# Antibody edits against a Streptomyces cysteine hydrolase

The target is a cysteine hydrolase from Streptomyces: MTDAITFVPSRTALLLMDVQAGILGLLSDPSELVQRAKQAKQAATAAGIQVVYVRVAFTEEDYKGISENNKTFTPVAENHLFAEGSPETVIAPEIQPGPNDKVFTKTRTGAFSTTQLDDFLRERGIDTLVLAGVSTTGVILSTVRDAADRDHRVIVLSDVCADPDAAAHRTLLESVFPSQADLLDGKSFADSLVAGHADGVGSAE

The starting antibody Fv, numbered sequentially along each chain: VH: EVQLLESGGGLVQPGGSLRLSCAASGFDISKFGMNWVRQAPGKGLEWVSSIGRSGSRTYYADSVKGRFTISRDNSKNTLYLQMNSLRAEDTAVYYCAGFPSKPGKGVWGQGTTVTVSS VL: DIQMTQSPSSLSASVGDRVTITCRSSQRSRINFNWYQQKPGKAPKLLIFVASFSESGVPSRFRGSGSETDFTLTISGLQPEDSATYYCQQYFNNKYTFGGGTKVEIK

All structures and binding changes here are computed predictions, not measurements.

## CDR-H2 and the target's glutamates

Q: Would heavy S54R/S56T with light S52A be predicted to outcompete the starting design?

A: Plausibly not; they look evenly matched. Heavy R54 trades serine's hydrogen bonds to target E68 for packing against it and a bond to the target K64 backbone. Heavy T56 keeps a hydroxyl bonded to target E68, and light position 52 hardly participates. The starting design remains the current lead.

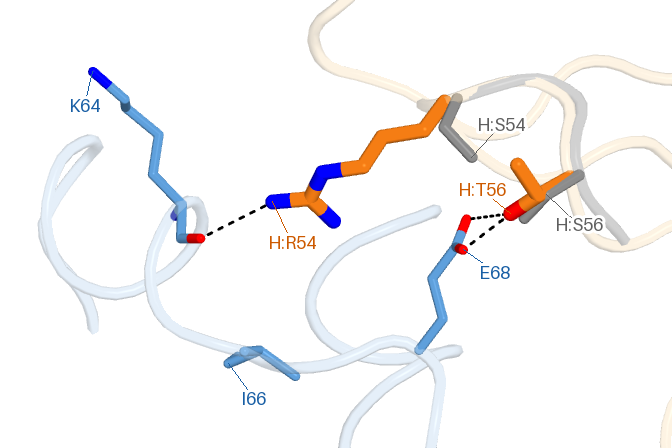
Heavy S54R/S56T near target K64 and E68, with old side chains gray, new ones orange and target residues blue. Here and below, any dashes link polar atoms that lie close in one sampled model; the discussion ignores those that don't recur across predictions.

Q: Only predicted gains are worth the budget. Does heavy R53K with light R30P/F53Q qualify?

A: It doesn't; predicted binding falls sharply. Heavy R53 forms a salt bridge with target E78 and hydrogen-bonds to the target Y63 and I66 backbones. Lysine, lacking arginine's branched tip, loses the bridge and the I66 bond. Light P30 gives up bonds to target T137 and D163, while light Q53 loses packing on target A21 and P87. Any of these could contribute.

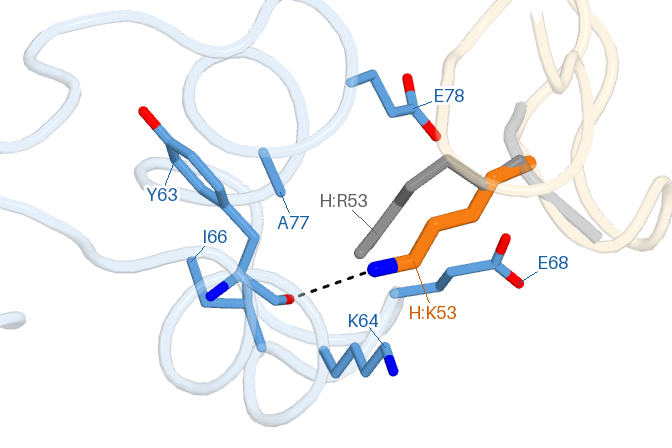
Heavy R53K among target Y63, I66 and E78.

## CDR-H3 and target residues 79 to 81

Q: Relative to the current lead, would heavy S56N/F99N/K102L be expected to raise or lower binding?

A: Lower it, most likely. Heavy N56 loses the hydrogen bond to target E68. However, heavy N99 replaces a backbone bond to target N79 with a side-chain bond, and heavy L102 adds packing on target H80. These mixed changes do not clearly explain the drop.

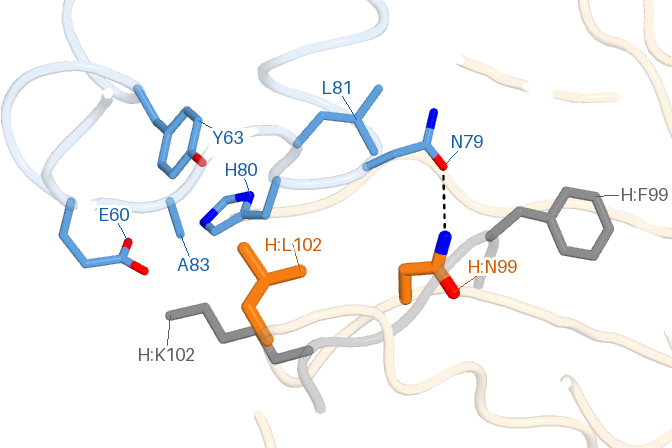
Heavy F99N/K102L near target N79 and H80.

Q: Would heavy F99Y/P100R with light I31G outcompete the current lead in the prediction?

A: No, plausibly it would lose. Heavy Y99 drops the backbone bond to target N79, and heavy R100 loses proline's packing on target N79 and L81. Light G31 has no side chain to replace isoleucine against target L26, L81 and F82. Uncovering this nonpolar patch may be part of the cost.

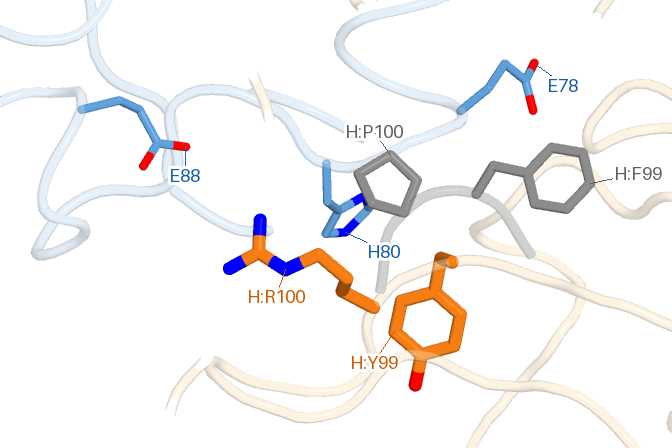
Heavy F99Y/P100R near target E78, H80 and E88, with the old binder laid onto the new pose.

## CDR-H1, CDR-H2 and the light-chain loops

Q: If the budget covers only predicted improvements, does heavy F32Y/G52R qualify?

A: It doesn't; predicted binding is flat. Heavy Y32 rests on target H80 just as phenylalanine does. Heavy R52 adds packing on target E68, T74 and E78, but forms no salt bridge with either glutamate. Extra contact need not bring a gain.

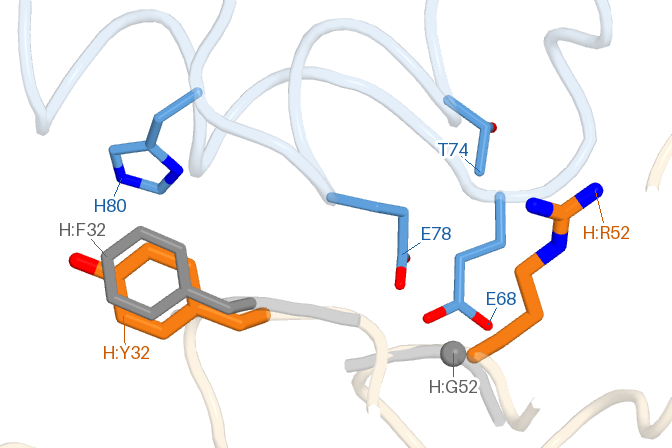
Heavy F32Y/G52R beside target E68, T74, E78 and H80.

Q: Which way would heavy S56Y with light R30Y/F53Y be expected to move binding?

A: Down, most likely. Light Y53 keeps its packing and adds hydrogen bonds to the target A21 and G22 backbones. But heavy Y56 loses its bond to target E68, and light Y30 loses both the bond to target T137 and the salt bridge to target D163. The polar losses apparently outweigh the additions.

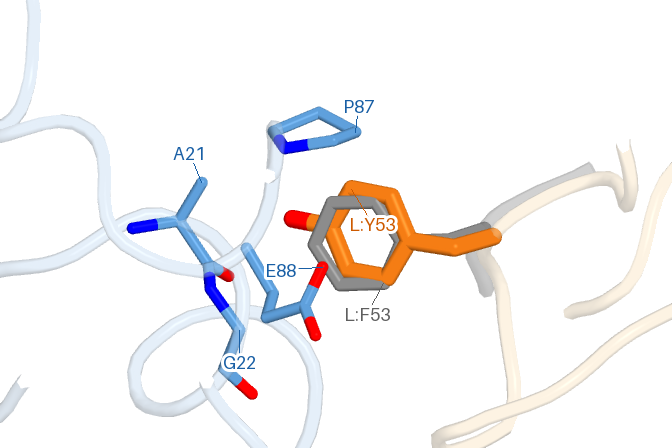
Light F53Y against target A21, G22, P87 and E88.

Q: Would heavy R53G with light I31G/S52R be predicted to beat the current lead?

A: No, plausibly it would lose by a wide margin. The glycines remove the heavy arginine that pairs with target E78 and the light isoleucine that covers target L26, L81 and F82. Light R52 adds bulk where serine grazes target G25. The mutant cannot be placed reliably on the target, so its contacts are unknown.

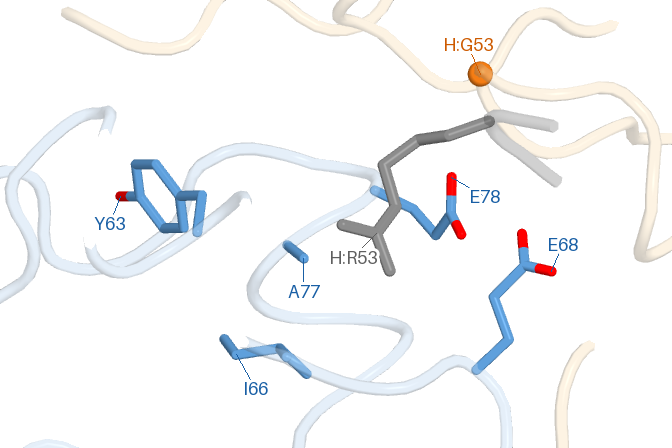
Heavy R53G near target Y63, I66 and E78, with the mutant laid onto the earlier design's pose.

Q: Does heavy G33D/F99M with light R28V earn a place in a budget reserved for predicted gains?

A: It doesn't; predicted binding drops steeply, again without a trustworthy binding arrangement. In the current lead, the heavy G33 backbone hydrogen-bonds to target E78, so aspartate could bring crowding and charge repulsion. Light V28 cannot keep arginine's salt bridge to target D165. Heavy F99 bonds to target N79 through its backbone, leaving methionine's effect unclear.

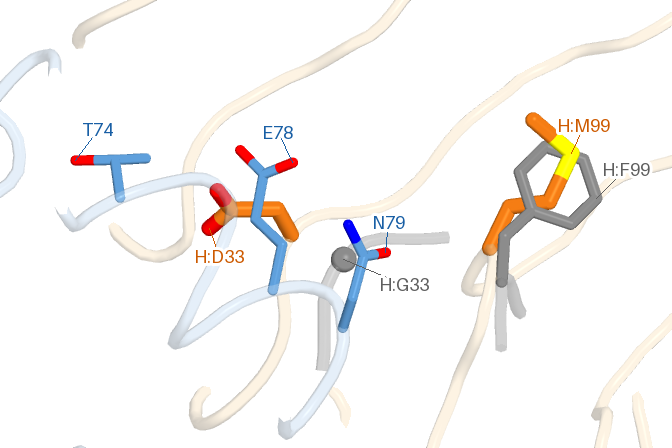
Heavy G33D/F99M near target T74, E78 and N79.

## The light chain around target L26 and L81

Q: Would heavy F32Y with light N32F/A51V be expected to raise or lower binding?

A: Raise it, most likely, and this mutant becomes the current lead. Light N32 packs only against target L81, whereas phenylalanine also covers target P75 and V76, a nonpolar surface suited to a ring. Light V51 brushes target G25, light V50 gains target L81, and heavy Y32 stays on target H80. Broader hydrophobic packing is a plausible cause, though no edit is isolated.

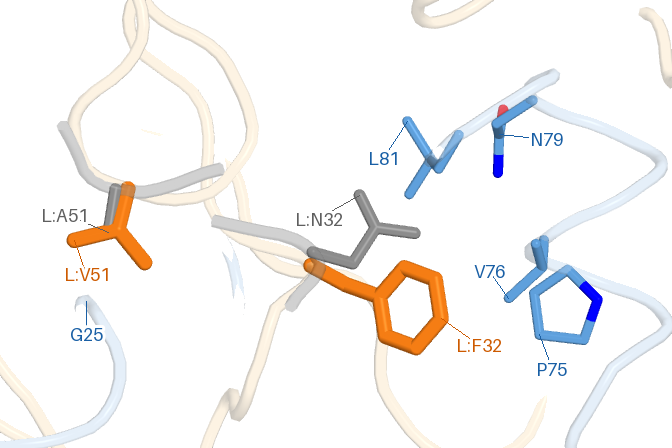
Light N32F/A51V near target G25, P75, V76 and L81.

Q: Would heavy K31S with light Y91I/Y96W be predicted to outcompete the current lead?

A: No, plausibly it would lose. Heavy position 31 is peripheral with either residue. In CDR-L3, light I91 loses the ring's packing on target P75, and light W96 loses tyrosine's hydrogen bond to target N79. Light N93 also releases target K71. This loop seems to fit better with its tyrosines.

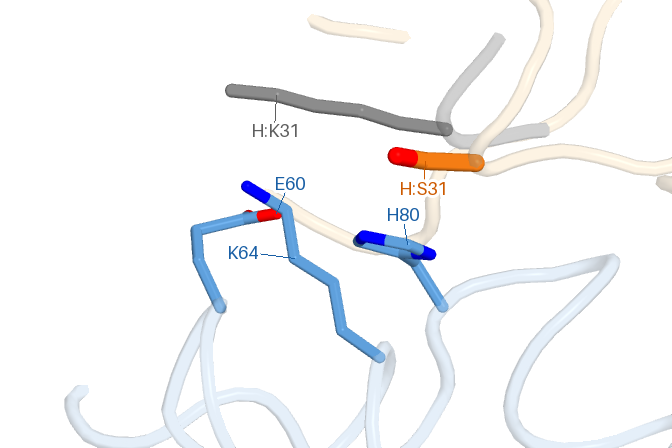
Heavy K31S near target E60, K64 and H80.

Q: With funds only for predicted improvements, does heavy S101G with light F53I qualify?

A: It qualifies; predicted binding goes up, and both edits join the current lead. Heavy S101 only skims the target, while flexible glycine makes a backbone-to-backbone hydrogen bond with target N79. Light I53 retains packing on target A21, G22, P87 and E88. Nearby, light F49, V50 and V51 gain target E88, F82 and L26, respectively. The smaller residues may let both chains settle closer.

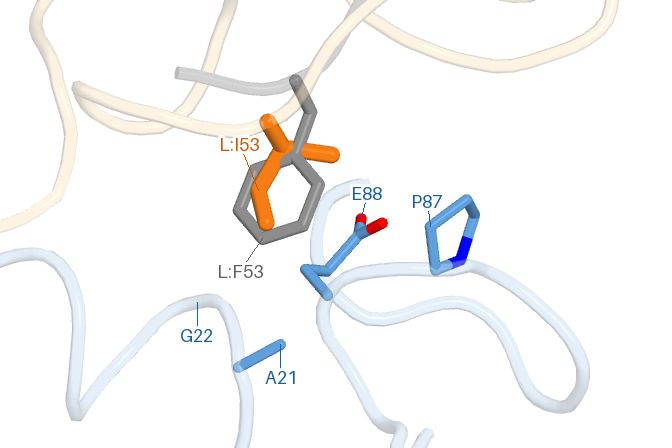
Light F53I against target A21, G22, P87 and E88.

Q: Should heavy K31S with light F32W be expected to strengthen or weaken binding?

A: Weaken it, most likely. Heavy position 31 remains marginal. Light W32 keeps phenylalanine's contacts and adds target N79, but neighboring light I31 loses target L81 and F82. The larger ring may push its neighbor off that patch.

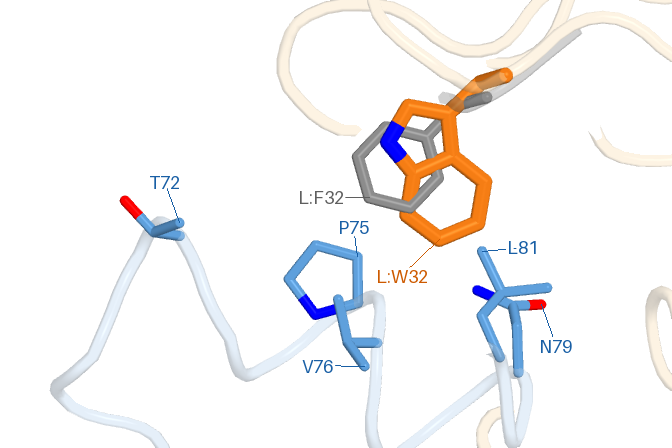
Light F32W beside target P75, V76, N79 and L81.

Q: In the prediction, would heavy G101Y with light V50Y/I53L outcompete the current lead?

A: No, plausibly it would lose. Heavy Y101 forfeits the backbone bond to target N79, and light L53 loses target A21 and P87. Light Y50 adds target L26, but light I31 loses target L81 and F82, and light R30 loses its salt bridge. Added bulk again appears to displace existing contacts.

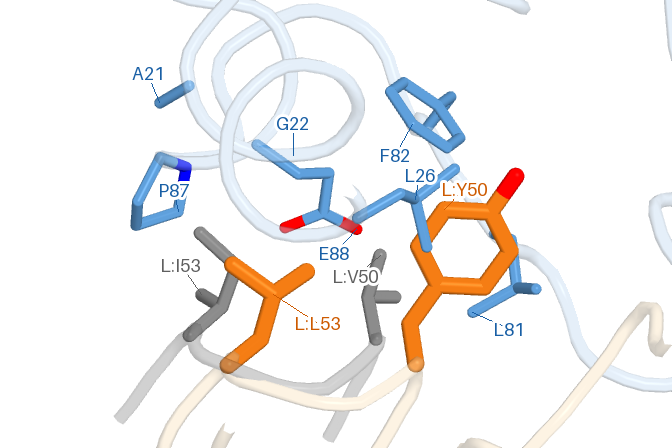
Light V50Y/I53L near target A21, G22, L26, L81 and P87.

## The polar edges at target E68 and D163

Q: Does heavy S56Y/R57H qualify when only predicted gains get funded?

A: It doesn't; predicted binding is flat, so the current lead stays. Heavy Y56 loses the hydrogen bond to target E68. Heavy H57 still packs there but loses arginine's bond to its backbone. These bonds seem dispensable, suggesting that the earlier drops involving heavy position 56 owe more to the accompanying edits.

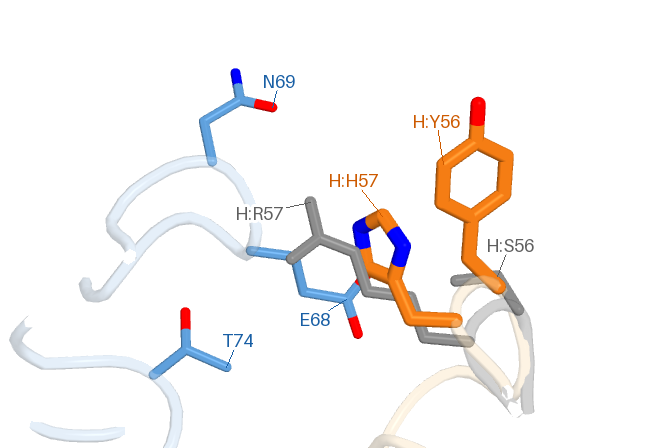
Heavy S56Y/R57H near target E68 and N69.

Q: Would heavy G52N with light R30K be expected to raise or lower binding?

A: Neither; it would likely leave binding unchanged. Heavy N52, like glycine, hardly engages the target. Light K30 loses the salt bridge to target D163 but keeps the hydrogen bond to target T137, which proline and tyrosine both lose. A long, positively charged hydrogen-bond donor may be enough here.

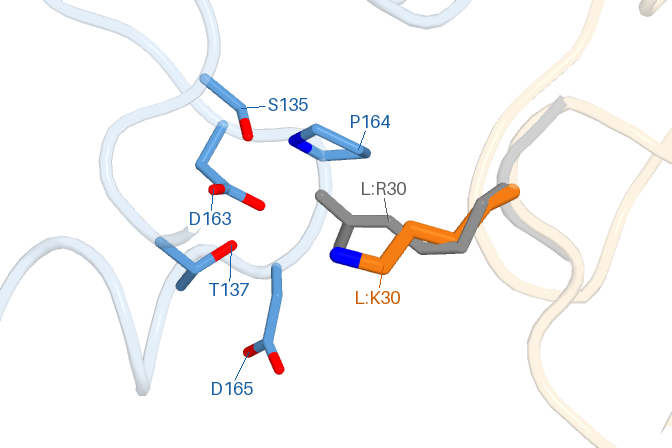
Light R30K near target T137 and D163.

Q: Would heavy R57N/F99L be predicted to outcompete the current lead?

A: Plausibly not; they look evenly matched. Heavy N57 largely withdraws from target E68, and heavy S56 loses its bond there too, again suggesting a tolerant edge. Heavy position 99 makes only glancing contact with target N79, whether it holds phenylalanine or leucine.

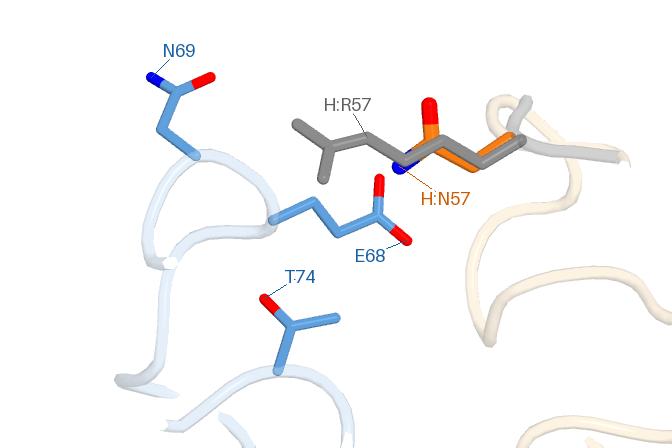
Heavy R57N near target E68 and N69.

## The whole interface

The best design carries heavy F32Y/S101G and light N32F/A51V/F53I. It is predicted to bind far better than the start, with a confidently modelled interface: VH: EVQLLESGGGLVQPGGSLRLSCAASGFDISKYGMNWVRQAPGKGLEWVSSIGRSGSRTYYADSVKGRFTISRDNSKNTLYLQMNSLRAEDTAVYYCAGFPGKPGKGVWGQGTTVTVSS VL: DIQMTQSPSSLSASVGDRVTITCRSSQRSRIFFNWYQQKPGKAPKLLIFVVSISESGVPSRFRGSGSETDFTLTISGLQPEDSATYYCQQYFNNKYTFGGGTKVEIK

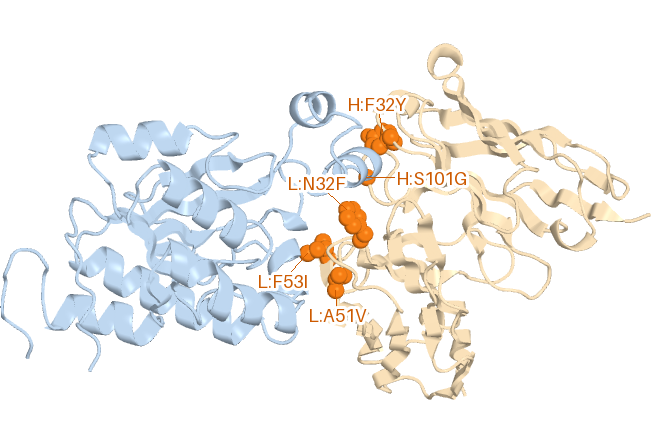
The final complex, with the target pale blue, the binder pale orange and side chains that differ from the start as orange spheres.

Because every mutant combines edits, the preferences at single positions are inferences. On the heavy chain, the predictions favor R53 pairing with target E78 and nearby backbone, and glycines at 33 and 101 that allow backbone bonds to target E78 and N79. Heavy P100 packs on target L81, and either phenylalanine or tyrosine at heavy 32 suits target H80. Heavy 52, 54, 56 and 57 tolerate some substitutions without a predicted gain.

On the light chain, they favor well-fitted hydrophobic side chains: I31, V50 and V51 over target L26, L81 and F82, F32 on target P75 and V76, and I53 between target A21 and P87. They also favor keeping light Y91 and Y96, light R28 opposite target D165, and arginine or lysine at light 30 to reach target T137.

The predictions argue against replacing heavy R53, putting an acid at heavy 33, stripping light I31 to glycine, and adding larger rings at heavy 101, light 32 or light 50.